Interviewer: How does a nanobody grip a surface where greasy leucines and a phenylalanine sit among charged side chains? That is the problem at this site on a helix-turn-helix transcriptional regulator from Gammaproteobacteria.

The target is: MQDYIGMRLREERERLGLSQAALGEIGGVKKLTQLNYEKGERSPDSSYLCAISKFGADVQFIVTGIRTSEALNADEQELLTLFRKAPLAVKAAALAALTAGSSSNASISVSGQGNRVAGRDFNENKK

The starting nanobody is: QVQLQESGGGLVQAGGSLRLSCAASGRTDSLIWMGWFRQAPGKEREFVTAIFGGDDSTNYADSVKGRFTISRDNAKNTAYLQMNSLKPEDTAVYYCAGLVRDRSGRYPGPIYWGQGTQVTVSS

The two are predicted to dock like this:
């Protein structure tokens, strides 16, 4: 059995306690399309991934296989603060770059489970 | 950590209106979004709408767009669902839902669910 985006998408849906119809609606697709994503017969696009991420789906895990629950240090929290304040086009570009990197090269396996960046101090620029 | 309490369900004629409320208590400043799901008999629970804590943006299921409106009163930590032009297919148990960030602020926590409130639309 191959570990793939559709399988991790299903895992995240089940973690959130959402039906295929519910997650599909959140992502802007019909239940059948959601099923096909989970079976690996179609790949979700960045617009879908952006939408479900707002509802708590771990898009990093879905795309890369590495859960966001791996620690966020202060540097990583600053990045999140900046992303939250970024214009929608910048958000989409950031997600598109990650998605394109996964799909444009043959099966890039994410090897970053031990690839955490050591933290550094910087101001949390919220509000 | 967060508790959600729905109110406002009931029986209404087709074409009528109903307003649901969901009061959040506990760690309400950890809420990322609040929203509504529904489950009709014999069907799976489906998404209806949500409002996001950061920018008050909203998302609606296609089946309710133009008829339902979600809003939020930040002072009361309460989300409201205004349901207009109700149809018999809107009959369901409506569940308030919310996603919270954990106490450390590092990860989204689990989705919390209310107990549900029945909405029945007679034909």
């Amino acid at each position: 059995m191959q570990d793939y985006i559709g399988m991790r998408l299903r895992e995240e849906r089940e973690r959130l306690g959402l039906s295929q119809a519910a997650l599909g609606e959140i992502g802007g697709v019909k239940k059948l399309t959601q099923l096909n994503y989970e079976k690996g017969e179609r790949s979700p696009d960045s617009s879908y991934l952006c939408a479900i991420s707002k509802f708590g789906a771990d898009v990093q895990f879905i795309v890369t296989g590495i859960r966001t629950s791996e620690a966020l240090n202060a540097d990583e929290q600053e990045l999140l603060t900046l992303f939250r304040k970024a214009p929608l086009a910048v958000k989409a570009a950031a997600l598109a770059a990650l998605t394109a990197g996964s799909s444009s090269n043959a099966s890039i396996s994410v090897s970053g489970q031990g690839n955490r960046v050591a933290g550094r101090d910087f101001n949390e620029n919220k509000k | 950590q967060v508790q959600l309490q729905e109110s406002g369900g009931g029986l209404v004629q087709a074409g009528g209106s109903l307003r649901l409320s969901c009061a959040a208590s506990g760690r309400t400043d950890s809420l990322i979004w609040m929203g509504w799901f529904r489950q009709a008999p014999g069907k799976e629970r489906e998404f209806v709408t949500a409002i996001f804590g950061g920018d008050d943006s909203t998302n609606y299921a296609d089946s309710v767009k133009g008829r339902f409106t979600i809003s939020r009163d930040n002072a009361k930590n309460t989300a409201y669902l205004q349901m207009n032009s109700l149809k018999p297919e809107d009959t369901a148990v409506y569940y308030c839902a919310g996603l919270v960030r954990d106490r450390s602020g590092r990860y989204p926590g689990p989705i919390y669910w209310g107990q549900g409130t029945q909405v029945t639309v007679s034909s």

Designer: It has to cover the nonpolar patches while leaving the charges near water or a partner. At the start, the binder's Trp33, Phe47, Ala50, Phe52 and Asn59 surround the target's Phe55. Framework residue Phe37 lies against the target's Leu18 and Ala22, and Glu44 forms a salt bridge with its Lys31. Numbering is sequential along each chain, with no antibody scheme. Every effect comes from comparing modelled complexes, so structures and outcomes alike are computed rather than measured.

Interviewer: Each trial mutates the incumbent, the best design so far. What happens with tyrosine in place of Pro110, in CDR3?

Designer: Predicted binding is reduced. The proline has no lasting contact with the target, and the variant cannot be placed reliably, so contacts offer no explanation. The starting design stays.

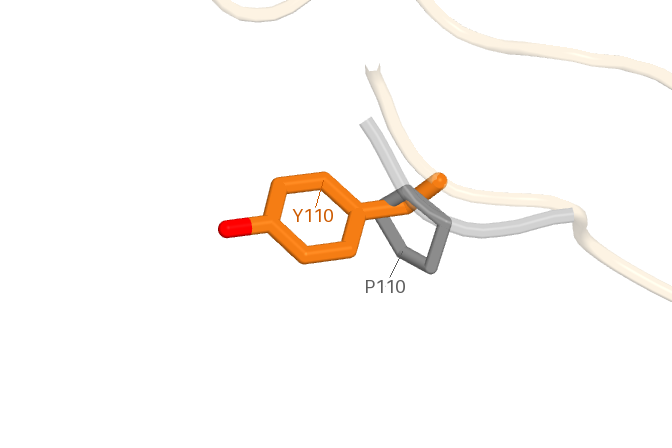
Tyrosine in place of Pro110, with no target residue near enough to draw; close-ups show old side chains in gray, new ones in orange and target residues in blue. These views use one predicted model apiece and draw its polar contacts as dashes; some don't hold up in repeat predictions, and the text doesn't count them.

Interviewer: And tyrosine in place of Arg106, in the same loop?

Designer: The modelled interaction gets much stronger. The arginine rests on the target's Ala71, whereas the tyrosine lies against Leu72, Gln77, Leu80 and Arg84. The binder also gains a hydrogen bond from the Ser104 backbone to the target's Thr81, and Pro108 meets the target's Gly56. A neutral ring plausibly suits leucines and a neighboring arginine better than a positive charge does. This becomes the incumbent.

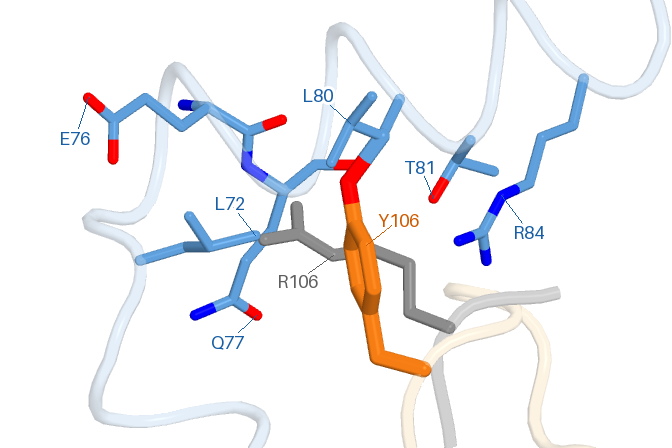
Tyrosine in place of Arg106, with target residues including Leu72, Gln77, Leu80 and Arg84.

Interviewer: What about valine in place of Leu99, near the base of CDR3?

Designer: The design is far less likely to bind, by the model. Leucine only grazes the target's Phe55 and Gly56, yet with valine no dependable pose emerges. Perhaps leucine's reach and shape support the loop. Leu99 stays.

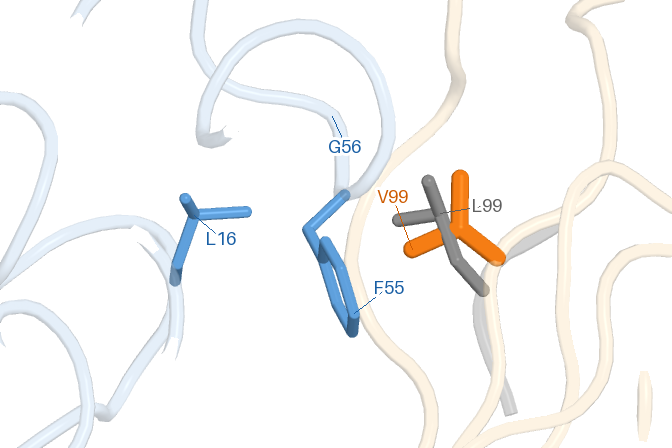
Valine in place of Leu99, with the target's Leu16, Phe55 and Gly56.

Interviewer: In CDR1, what does valine in place of Trp33 do?

Designer: Predicted binding is sharply reduced, and the pose becomes uncertain. Tryptophan both presses against the target's Phe55 and hydrogen-bonds to its backbone. Valine has neither the broad ring nor a side-chain donor, which probably explains the loss. The mutation is dropped.

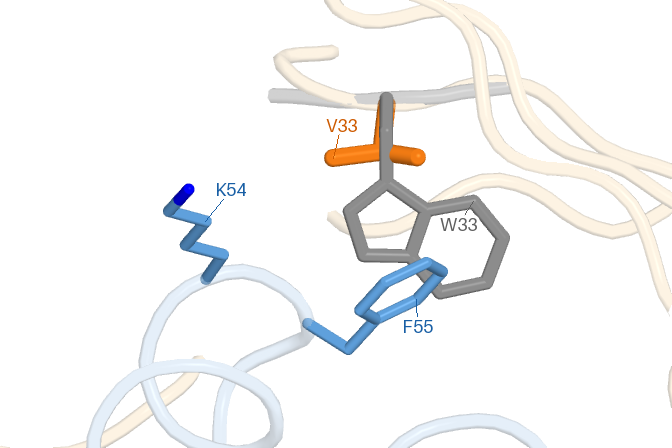
Valine in place of Trp33, with the target's Lys54 and Phe55.

Interviewer: Suppose we have alanine in place of Trp33 and methionine in place of Phe52, in CDR2?

Designer: The modelled interaction gets much weaker, with no trustworthy pose. Phe52 normally covers the target's Lys54 and Phe55, so this pair removes two rings from around Phe55. Losing the tryptophan could be enough by itself, and methionine's share is unknown. Neither is kept.

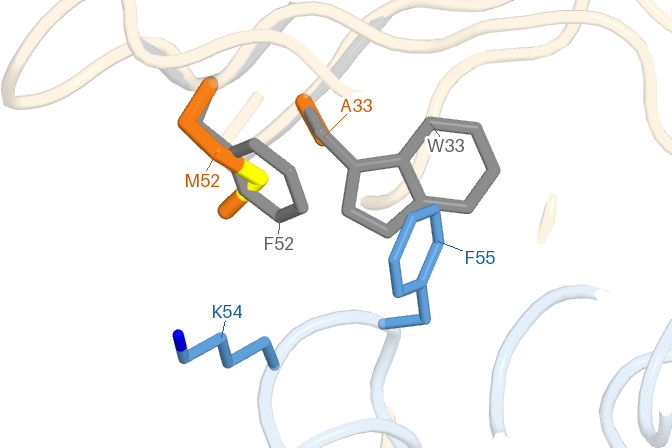
Alanine in place of Trp33 and methionine in place of Phe52, with the target's Lys54 and Phe55.

Interviewer: Back in CDR3, how about aspartate in place of Ser104 and phenylalanine in place of Tyr106?

Designer: That variant is less likely to bind, by the model. Position 104 loses its backbone hydrogen bond to the target's Thr81, and the aspartate merely brushes Lys85. Phenylalanine keeps the target's Gln77 and Leu80 but trades Leu72 and Arg84 for Ser69. The missing hydroxyl or the added charge could be responsible. The incumbent holds.

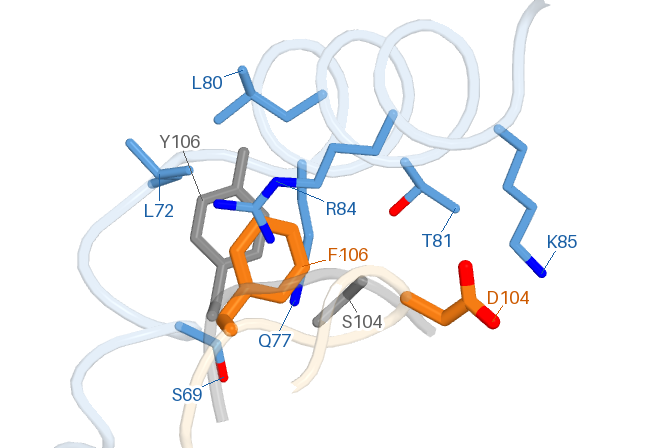
Aspartate in place of Ser104 and phenylalanine in place of Tyr106, with target residues including Gln77, Leu80, Thr81 and Lys85.

Interviewer: What comes of histidine in place of Tyr107 with leucine in place of Pro108?

Designer: Predicted binding is greatly reduced, though the contacts hardly show why. Tyr107 has no stable partner in the incumbent, histidine just skims the target's Ala71, and leucine meets Gly56 as proline does. Proline's ring may brace the loop, but the two mutations cannot be separated. Both are discarded.

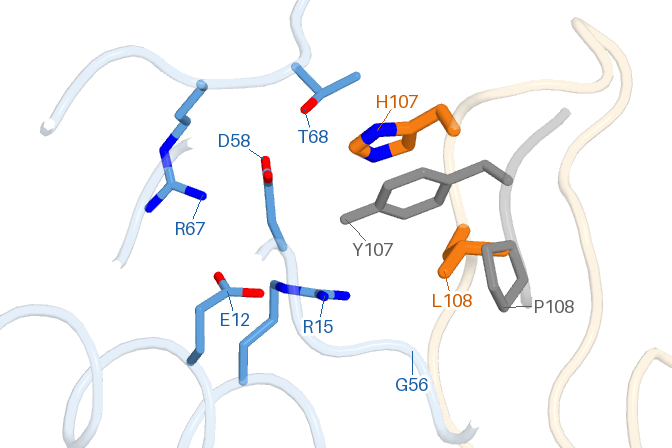
Histidine in place of Tyr107 and leucine in place of Pro108, with target residues including Arg15, Gly56, Asp58 and Arg67.

Interviewer: And lysine in place of Arg103 with tryptophan in place of Tyr106?

Designer: The modelled interaction gets weaker. Lysine loses the arginine's faint touch on the target's Lys85. Tryptophan retains Leu80 and Arg84 and hydrogen-bonds to Thr81, but gives up Leu72 and Gln77. The larger ring may fit less well, although lysine could contribute too. The incumbent is retained.

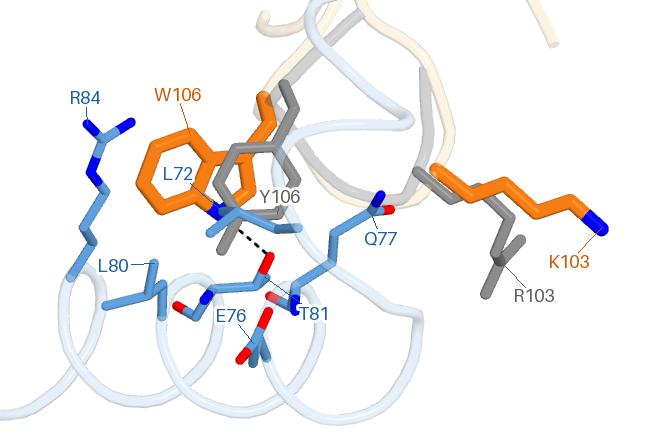
Lysine in place of Arg103 and tryptophan in place of Tyr106, with target residues including Leu80, Thr81 and Arg84.

Interviewer: In CDR2, what about leucine in place of Gly53 and aspartate in place of Gly54?

Designer: Predicted binding is improved. Neither position holds a contact with the target before or after. Elsewhere, the binder's Arg101 comes near the target's Arg84, a like charge, and Tyr106 leaves the target's Leu72, neither of which explains a gain. Replacing two flexible glycines might steady the loop beside Phe52. The pair joins Tyr106 in the new incumbent.

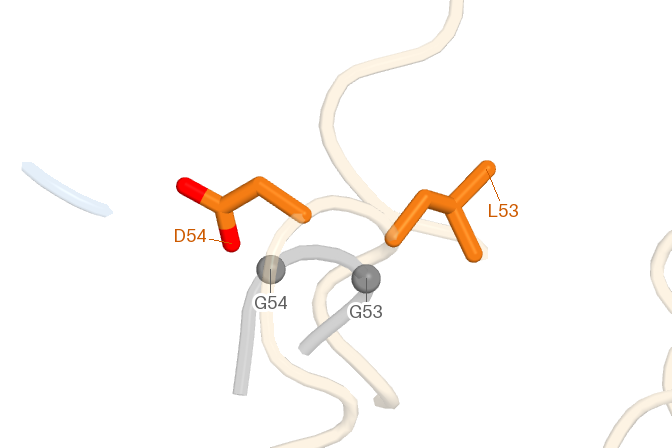
Leucine in place of Gly53 and aspartate in place of Gly54, with no target residue close enough to draw.

Interviewer: What happens in CDR3 with valine in place of Arg101 and leucine in place of Ser104?

Designer: Predicted binding is essentially unchanged. Valine removes the charge near the target's Arg84, and leucine rests on Gln77 instead of bonding to Thr81. The binder's Tyr106 gains a hydrogen bond to Arg84 as the Gly105 backbone loses one. These exchanges may cancel or simply matter little. Neither mutation is carried forward.

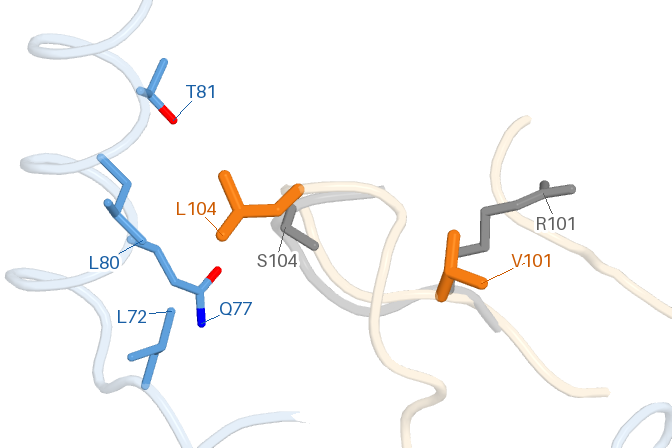
Valine in place of Arg101 and leucine in place of Ser104, with the target's Leu72, Gln77, Leu80 and Thr81.

Interviewer: How does histidine in place of Trp33 fare?

Designer: It is much less likely to bind, by the model, and has no reliable pose. Histidine is aromatic and can donate a hydrogen bond, yet it is smaller and more polar. Taken with valine and alanine, this suggests that the target's Phe55 needs tryptophan's full size and geometry. Trp33 remains.

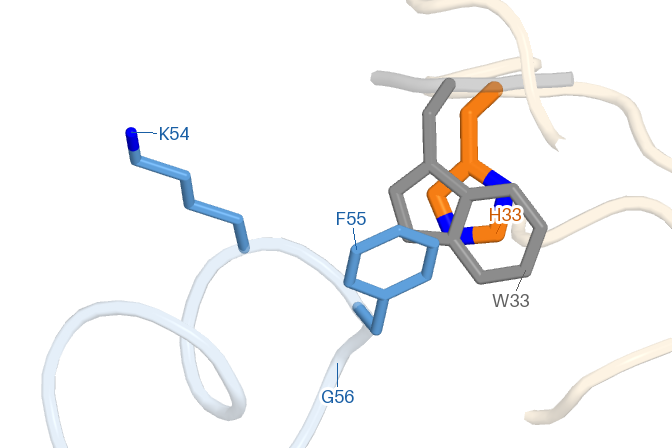
Histidine in place of Trp33, with the target's Lys54, Phe55 and Gly56.

Interviewer: And threonine in place of Ser104?

Designer: The modelled interaction stays about as strong. The bond to the target's Thr81 fades to a light touch, the binder's Arg101 and Gly105 part from the target's Arg84, and Tyr106 leaves its Leu80. These contacts appear dispensable. Serine stays.

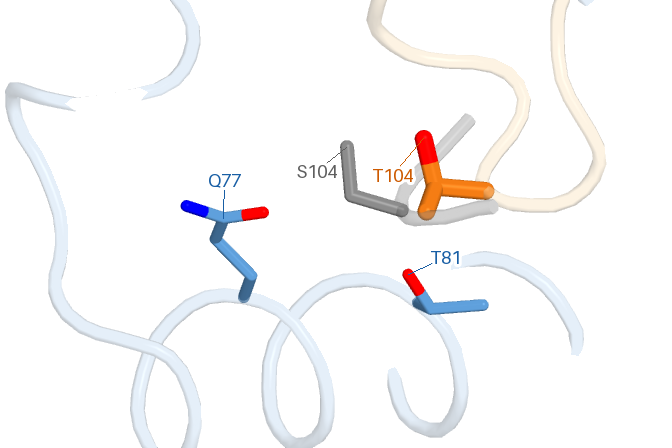
Threonine in place of Ser104, with the target's Gln77 and Thr81.

Interviewer: What about lysine in place of Arg101?

Designer: The design is about as likely to bind, by the model. Lysine keeps the positive charge but no longer sits by the target's Arg84, and the Gly105 bond to Arg84 and Tyr106 contact with Leu80 disappear. As with valine, ending the close approach of like charges brings no net benefit. The incumbent stands.

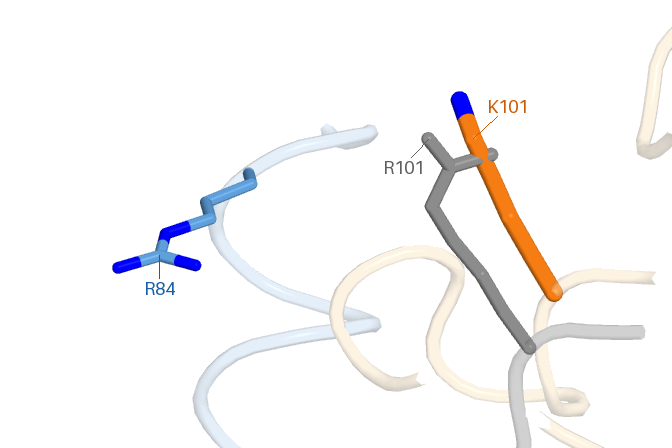
Lysine in place of Arg101, with the target's Arg84.

Interviewer: In CDR2, what does valine in place of Ala50 do?

Designer: Predicted binding is reduced. Both side chains touch the target's Phe55, but with valine the binder's Asn59 loses that ring, Phe37 loses the target's Ala22, and Glu44 loses its Ala21. The extra bulk probably wedges a snug interface apart. Alanine is kept.

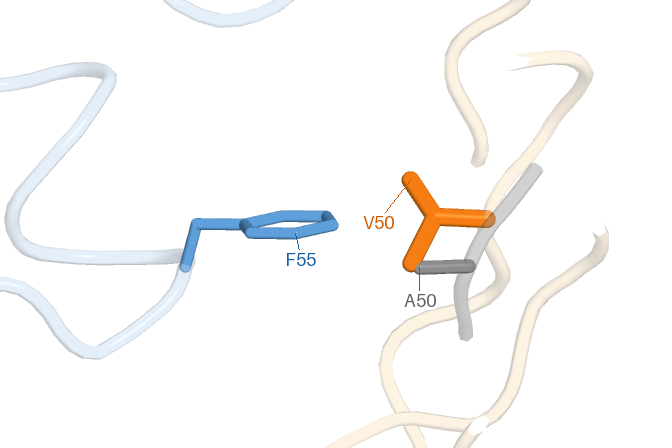
Valine in place of Ala50, with the target's Phe55.

Interviewer: And glutamate in place of Leu99 with serine in place of Arg101?

Designer: The modelled interaction gets far weaker. Glutamate swaps leucine's packing on the target's Gly56 for a hydrogen bond to its backbone, while serine makes no lasting contact. The binder's Tyr106 picks up the target's Thr68, but Trp33 loses its bond to Phe55 and Gly109 its backbone bond to the target's Arg15. Since position 101 tolerates other replacements, I suspect a charge at 99 is costly, though it is not isolated here. Both mutations are left behind.

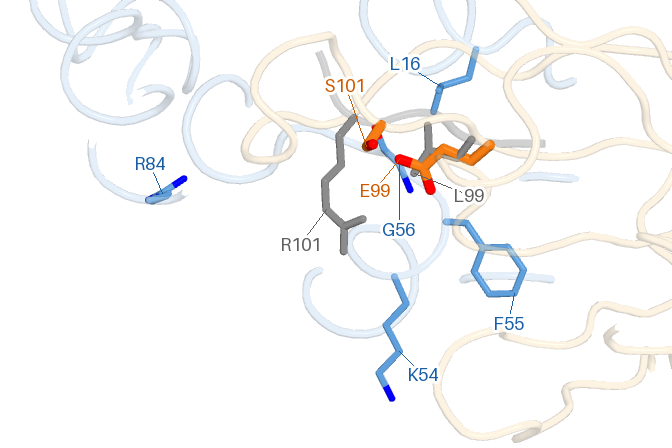
Glutamate in place of Leu99 and serine in place of Arg101, with target residues including Phe55, Gly56 and Arg84.

Interviewer: What does tyrosine in place of Pro110 do on this incumbent?

Designer: Predicted binding is improved, reversing its effect on the starting design. Like proline, tyrosine only grazes the target's Arg15. The binder's Pro108 gains the target's Asp58, while Tyr106 and Tyr107 lose its Leu80 and Ser69, respectively. The benefit may come from a reshaped loop, and evidently depends on the earlier mutations. This becomes the incumbent.

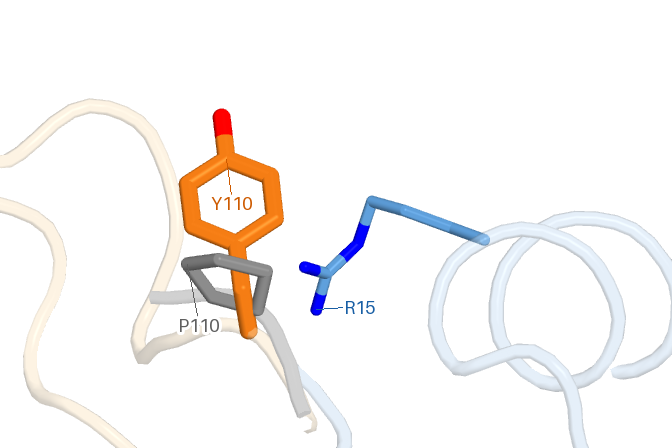
Tyrosine in place of Pro110, with the target's Arg15.

Interviewer: Which design comes out best overall?

Designer: That one, carrying Leu53, Asp54, Tyr106 and Tyr110. Its predicted binding is greatly improved over the start, and its modelled interface is confident.

Its sequence is: QVQLQESGGGLVQAGGSLRLSCAASGRTDSLIWMGWFRQAPGKEREFVTAIFLDDDSTNYADSVKGRFTISRDNAKNTAYLQMNSLKPEDTAVYYCAGLVRDRSGYYPGYIYWGQGTQVTVSS

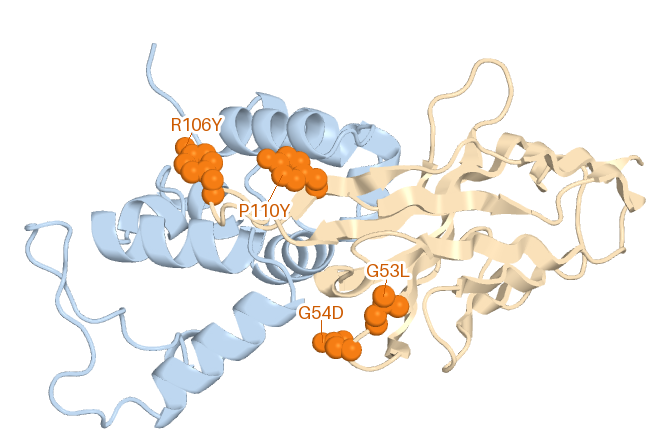
The final complex, with the target in pale blue, the binder in pale orange and side chains that differ from the start as orange spheres.

Interviewer: So what does this target want from a binder?

Designer: The predictions favor enclosing its Phe55 with the binder's large Trp33, small Ala50 and neighboring Phe47, Phe52 and Asn59, with leucine at 99 beside the target's Gly56. The framework covers the target's Leu18 and Ala22 and pairs Glu44 with Lys31, though those binder positions are untested.

In CDR3, they favor tyrosine at 106, although its partners shift: it ends up against the target's Arg67, alongside Tyr107. Pro108 lies on the target's Gly56 and Asp58, and the Gly109 backbone bonds to its Arg15. Positions 101 and 104 look more tolerant. Leu53 with Asp54 seems to help indirectly, and Tyr110 helps only in the later background.

The predictions argue against shrinking Trp33, enlarging Ala50, shortening or probably charging Leu99, and replacing Tyr107 and Pro108 together.